# Designing a minibinder against FliT

Target, the flagellar protein FliT from Cerasibacillus: MQAVQVVYELTLDMLHLLQKRQHIERHDVIEQLTHFIEEREQVLRKLSPPYSQDELKIGQKIISLNKLIEQEMYALFTELKQDMKQTKRQRKSTHSYVNPYRSVQTNDGMFMDQKK

Starting binder: DEEEEEEIEEAIEELLEEIEEIIRENGISGSRALRRRYALAQAIVEDAEDDDDDDELSRDEKQLAYLMLLRIHRFIKFLIQEEEDEDEEEEEQ

Folding the sequences together gives this model.
């Protein structure tokens, strides 16, 4: 089977891992993600242009899966960050200097929209 | 344990520098997607550097940040290739 199909299957496995992450210890999720990403990188090195029409079709599916994975990984990062803030920083910053990321923290319209 | 965290932090900083160099060389002014990804990479690094704690959560956070930066790095390279009117087979992970 072509390398692009292997990338697709690894990508799909990553997404399934992330979607089931609440049933898995967080450290184990991160370790498995690390393995999937490393394997994908090794396989990606075998891909080069020109690509066949079949490879292009599979590539479009990989792009769609990557968008979902990005959302799930960002949600996981936010969850881990919030757990750490509750433990270590109990007071929010009172400094009012300009910080692009701080200006949206009062409304969680992005990462809290990711319902699981 | 502390040595593993320092290695991860070094890898994070090195990867952010690569991302910044790519964006600088390719003129980020033309793409909202590139600017958003660069801002995300900076936010991830800042959050990872703000950890005072060396427990397991801090190590896991840094490892995850590294993985997210790897994906951003791959995606930025993909965006640059897409502007060259190229196919998108093995696009970003």
């Amino acid at each position: 089977m072509q390398a692009v199909q292997v990338v697709y299957e690894l990508t799909l496995d990553m997404l399934h891992l992330l979607q089931k992450r609440q049933h898995i210890e967080r450290h184990d999720v991160i370790e498995q993600l690390t393995h999937f990403i490393e394997e994908r990188e090794q396989v990606l090195r075998k891909l080069s242009p020109p690509y066949s029409q079949d490879e292009l079709k599979i590539g479009q599916k990989i792009i769609s899966l990557n968008k979902l994975i990005e959302q799930e990984m960002y949600a996981l990062f936010t969850e881990l960050k919030q757990d750490m803030k509750q433990t270590k920083r109990q007071r929010k910053s009172t400094h009012s200097y300009v910080n692009p990321y701080r200006s949206v923290q009062t409304n969680d319209g992005m990462f809290m929209d990711q319902k699981k | 344990d502390e040595e593993e965290e320092e290695e991860i932090e070094e890898a994070i900083e090195e990867l952010l520098e690569e991302i910044e160099e790519i964006i600088r060389e390719n003129g980020i002014s033309g793409s909202r997607a590139l600017r958003r990804r660069y801002a995300l990479a900076q936010a991830i690094v800042e959050d990872a550097e703000d950890d005072d704690d060396d427990d397991e959560l801090s190590r896991d956070e840094k490892q995850l940040a590294y993985l997210m930066l790897l994906r951003i790095h791959r995606f930025i390279k993909f965006l640059i290739q897409e502007e060259e009117d190229e196919d998108e087979e093995e696009e970003e992970q």

The site is mostly helical. Binder helices 2 and 3 meet nonpolar target residues such as I30, I37, M73 and F77, alongside charged R40, E41, E70 and K81.

Every structure and effect here is predicted, and none rests on measured binding. Each mutant carries replacements in the incumbent, the best binder so far, and is compared with it.

## R37→A, R71→Y, R74→K

Is binding preserved, improved or reduced following these replacements?

Prediction: greatly reduced. In the incumbent, R37 and R74 form salt bridges with target E70 and E41, while R71 lies against target I69 and M73. The mutant has no reliable pose, so no single replacement can be blamed.

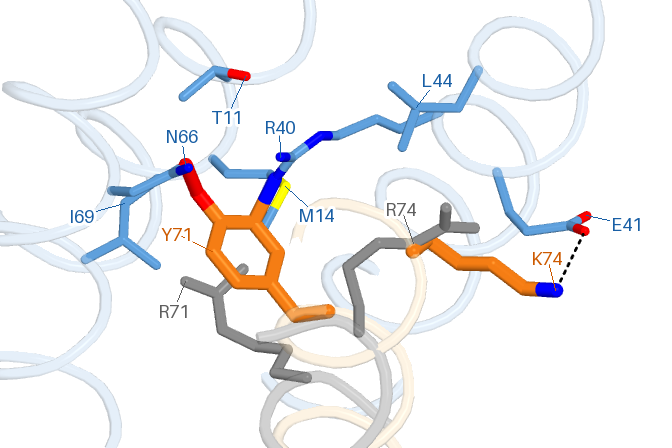
R71→Y and R74→K near target R40, E41 and N66, with old side chains gray, new ones orange and target residues blue. Here and below, any dashes link polar atoms that lie close in one sampled model; the text goes by what most predictions agree on, which may be fewer bonds.

## A39→F, M68→W, E89→V

How is the favourability of binding affected?

Prediction: it falls steeply. A39 has no steady partner, E89 rests on target Y51, and M68 nestles among target M73, Y74 and F77. Tryptophan may be too bulky there, but the model cannot place this mutant confidently.

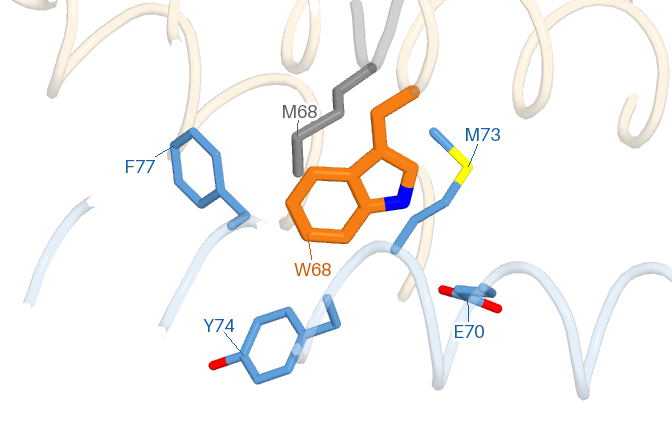
M68→W beside target M73, Y74 and F77.

## A39→I, I44→K, E89→R

Does this mutant bind more tightly than the incumbent?

Prediction: no, far less tightly. I44→K puts charge where helix 2 grazes target F77, and E89→R reverses the charge beside target Y51. Without a dependable pose, the cause stays open.

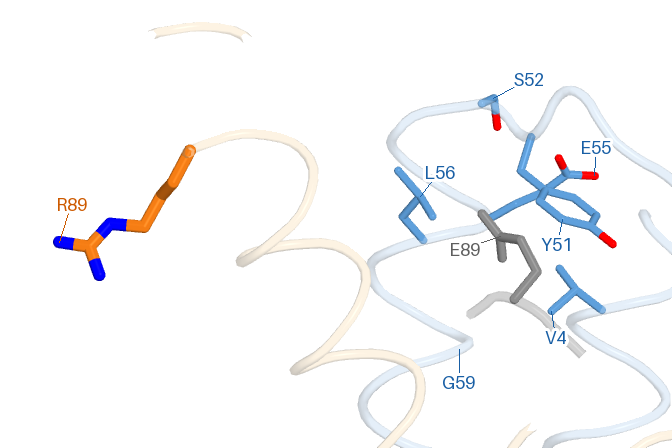
E89→R near target Y51 and E55, laid onto the earlier pose.

## L64→S, L70→G

Do these replacements preserve, improve or reduce binding?

Prediction: they reduce it sharply. L64 sits against target L76 and F77, and L70 brushes target I37. No convincing pose emerges. Both replacements remove nonpolar surface, and glycine may also loosen helix 3.

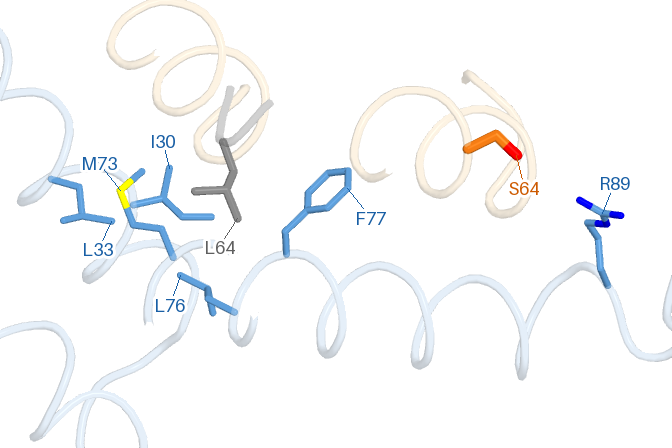
L64→S near target L76 and F77, laid onto the earlier pose.

## M68→Q, R74→F

What happens to the favourability of binding?

Prediction: it drops a long way. Glutamine makes a nonpolar contact position polar, and phenylalanine cannot keep the salt bridge to target E41. Either could matter, but the pose is too uncertain to tell.

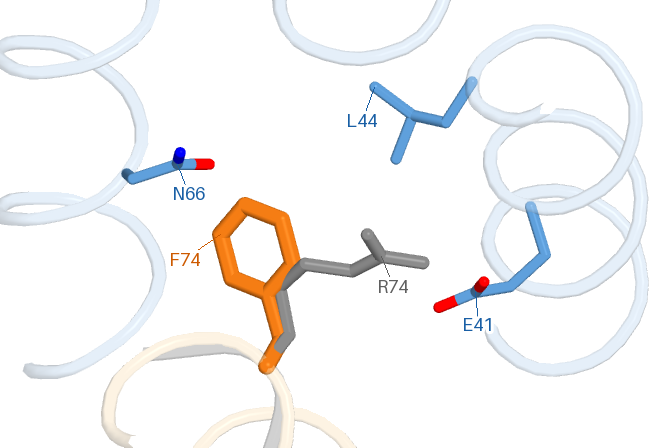
R74→F near target E41 and L44, laid onto the earlier pose.

## R71→N, R74→Q

Is this mutant a tighter binder than the incumbent?

Prediction: yes. R71 sits close to the like charge of target R40. In a shifted pose, N71 hydrogen-bonds to target R40 and N66. Q74 trades the salt bridge for hydrogen bonds to target R40 and the I37 backbone. Neutral amides probably suit this positive neighbour better than arginines do. The mutant becomes the incumbent.

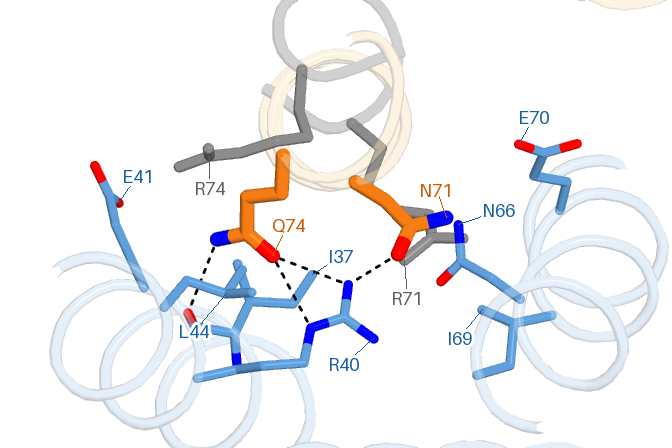
R71→N and R74→Q around target I37, R40, E41 and N66.

## L40→F, A43→S

Is binding preserved, improved or reduced by this pair?

Prediction: roughly preserved. On helix 2, L40 touches target E70 and Y74, whereas F40 keeps only Y74. S43 loses alanine's faint contact with that tyrosine. Gains elsewhere may compensate, and the incumbent stays.

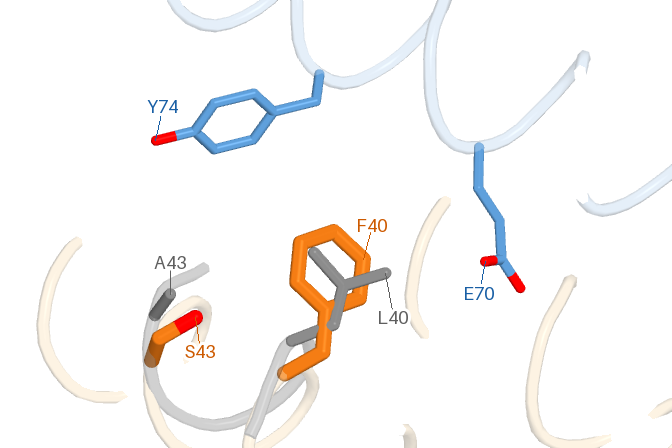
L40→F and A43→S beside target E70 and Y74.

## F75→A, E82→L

How does the favourability of binding respond?

Prediction: it goes up. F75 presses against target V7, R40, L44, I62 and N66, while A75 only skims target N66 and E70. Position 82 moves from target I63 to Y51 and G59, and binder F78 gains target L47 and I62. Removing the ring may let helix 3 settle, though the leucine could equally be responsible. Both carry forward.

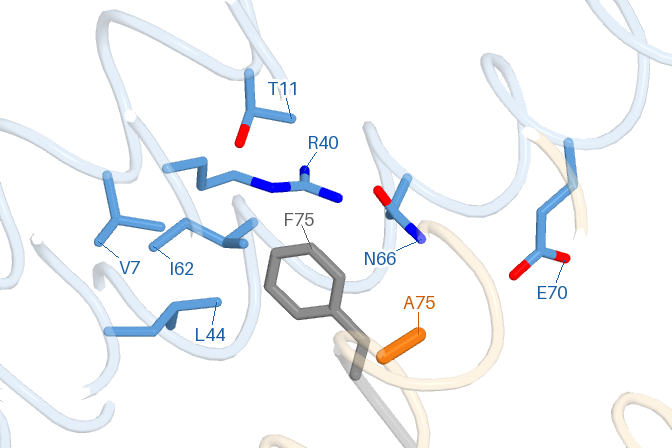
F75→A amid target R40, L44, I62 and N66.

## D47→Q, E61→L, L64→I

Does this mutant hold the target more tightly?

Prediction: yes, more tightly. Q47 keeps aspartate's hydrogen bonds to target Y74 and K81 and adds packing on F77. L61 extends glutamate's contacts with target L80 and K81 to F77 and M84. I64 retains target L76 and F77 and reaches I30. Fuller coverage of this nonpolar patch plausibly explains the gain. All three enter the incumbent.

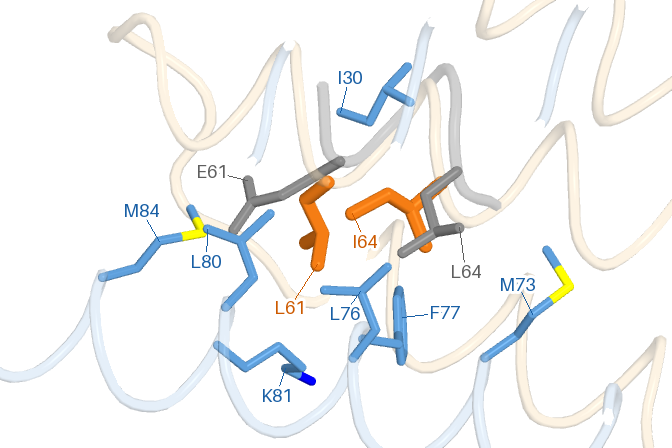
L64→I and E61→L against target I30, F77, L80 and M84.

## I44→L, Q74→W, L82→Y

Is binding preserved, improved or reduced here?

Prediction: reduced. L44 sits more firmly on target F77, and Y82 spreads from target G59 to Y51, L56 and I63. W74 reaches target V7 and I62, as F75 once did, but loses glutamine's hydrogen bonds to target E41 and the I37 backbone. Extra packing may not repay that polar loss.

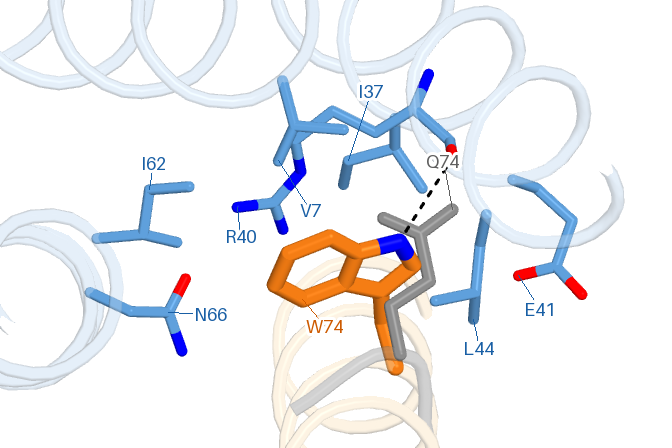
Q74→W among target V7, R40, E41 and I62.

## L40→H, D51→E

Which way does the favourability of binding move?

Prediction: down. H40 gives up leucine's packing on target E70 and hardly reaches Y74. In the binder loop, E51 keeps target M84 and gains a salt bridge to K88, but binder D52 loses its own. Binder Q47 also loses its hydrogen bonds, which may tip the balance.

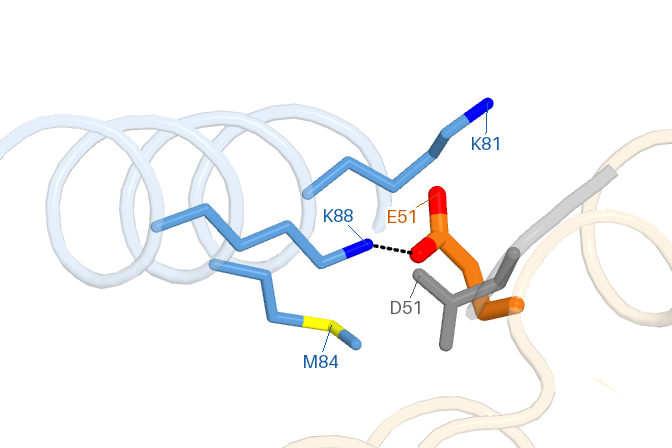
D51→E near target M84 and K88.

## K77→R, F78→L

Does this pair tighten binding?

Prediction: no, it is about as tight. R77 keeps lysine's salt bridge to target E41 but approaches positive R45. L78 retains target I62 and I63 while losing the ring's contacts with L44, L47 and G59. The contacts do not explain why this costs so little. Neither is kept.

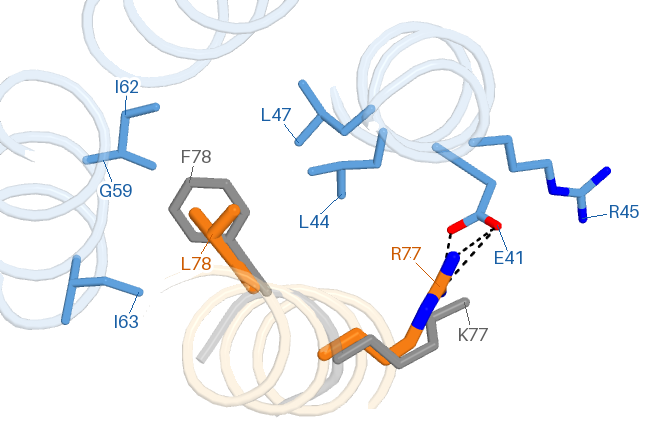
F78→L and K77→R near target E41, R45, I62 and I63.

## D53→E, D85→E

Do these replacements preserve, improve or reduce binding?

Prediction: they roughly preserve it. Loop residue D53 has no steady partner, whereas the longer E53 forms a salt bridge with target R91. Binder D52 loses its bridge to target K88, perhaps cancelling the gain. Position 85 stays unengaged, and the incumbent stands.

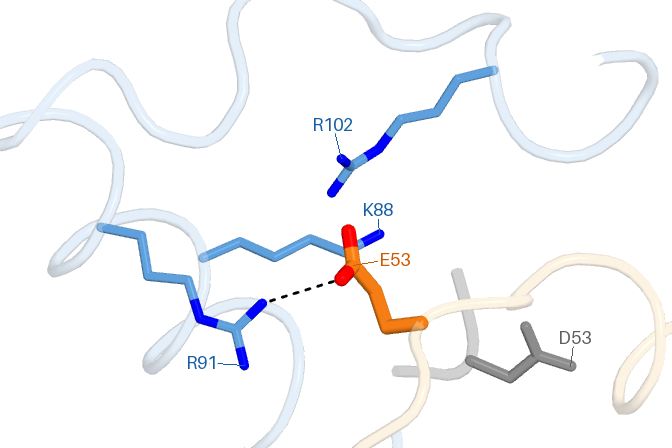
D53→E near target K88 and R91, with the old binder laid onto the new pose.

## D52→E, L61→Q

How is the favourability of binding affected?

Prediction: it goes down. E52 loses aspartate's salt bridge to target K88, and Q61 loses leucine's packing on target F77 and M84. That bridge also vanishes in the preceding mutant at little net cost, so the lost packing is the likelier cause.

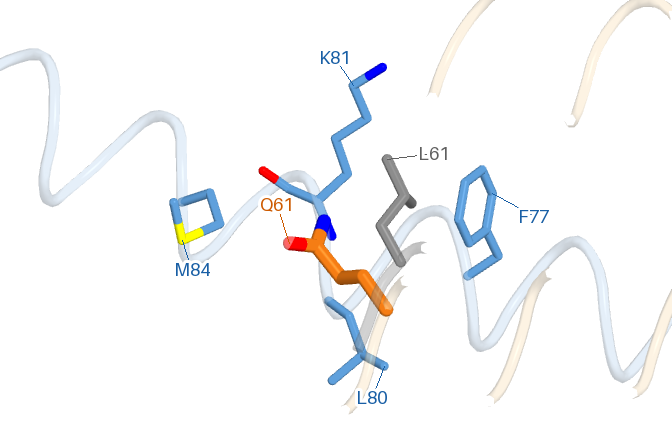
L61→Q beside target F77, L80, K81 and M84.

## R37→E, D53→E, D60→Q

Does this mutant bind more tightly than the incumbent?

Prediction: no, about equally. E37 turns a salt bridge with target E70 into a like-charge pairing. E53 again reaches target R91, and Q60 adds a hydrogen bond to target R26 while still touching I30. These effects may offset one another, and none is retained.

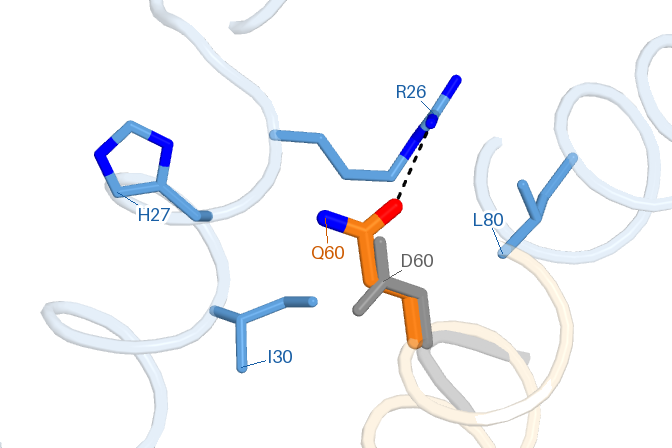
D60→Q near target R26 and I30.

## R36→P, L61→V

Is binding preserved, improved or reduced following this pair?

Prediction: reduced. P36 drops arginine's marginal contact with target K67 and may disturb helix 2. V61 keeps target F77, L80 and K81 but, unlike leucine, falls short of M84. Either replacement could account for the decline.

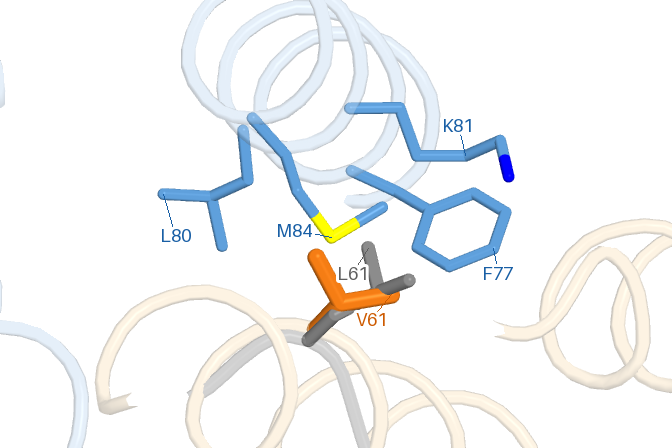
L61→V beside target F77, L80 and M84.

## What FliT wants from a binder

The best design carries D47→Q, E61→L, L64→I, R71→N, R74→Q, F75→A and E82→L. It has a confidently modelled interface and is predicted to bind far better than the start.

Final binder: DEEEEEEIEEAIEELLEEIEEIIRENGISGSRALRRRYALAQAIVEQAEDDDDDDELSRDLKQIAYLMLLNIHQAIKFLIQLEEDEDEEEEEQ

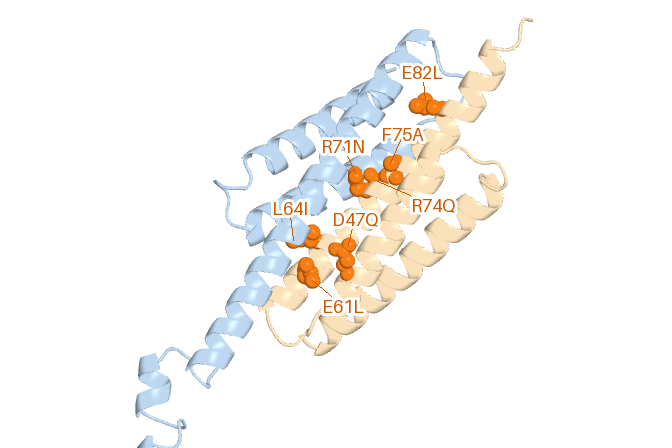
The final complex, with the target pale blue, the binder pale orange and side chains that differ from the start as orange spheres.

Every mutant combines replacements, so preferences at single positions are inferences. The predictions favor a nonpolar face on helix 3, with binder L61, I64, L67 and M68 covering target I30, I37, M73, F77 and L80. Leucine at 61 also reaches target M84, and Q47 supports this patch from helix 2.

Beside target R40, they favor neutral hydrogen-bonding side chains at binder 71 and 74. Further along, they favor a small residue at 75, phenylalanine or leucine at 78 against target I62 and I63, and leucine at 82. Peripheral salt bridges appear more negotiable.

They disfavor arginines crowding target R40, aromatic rings at 74, shorter or polar side chains at 61, and stripping the leucines from the middle of helix 3.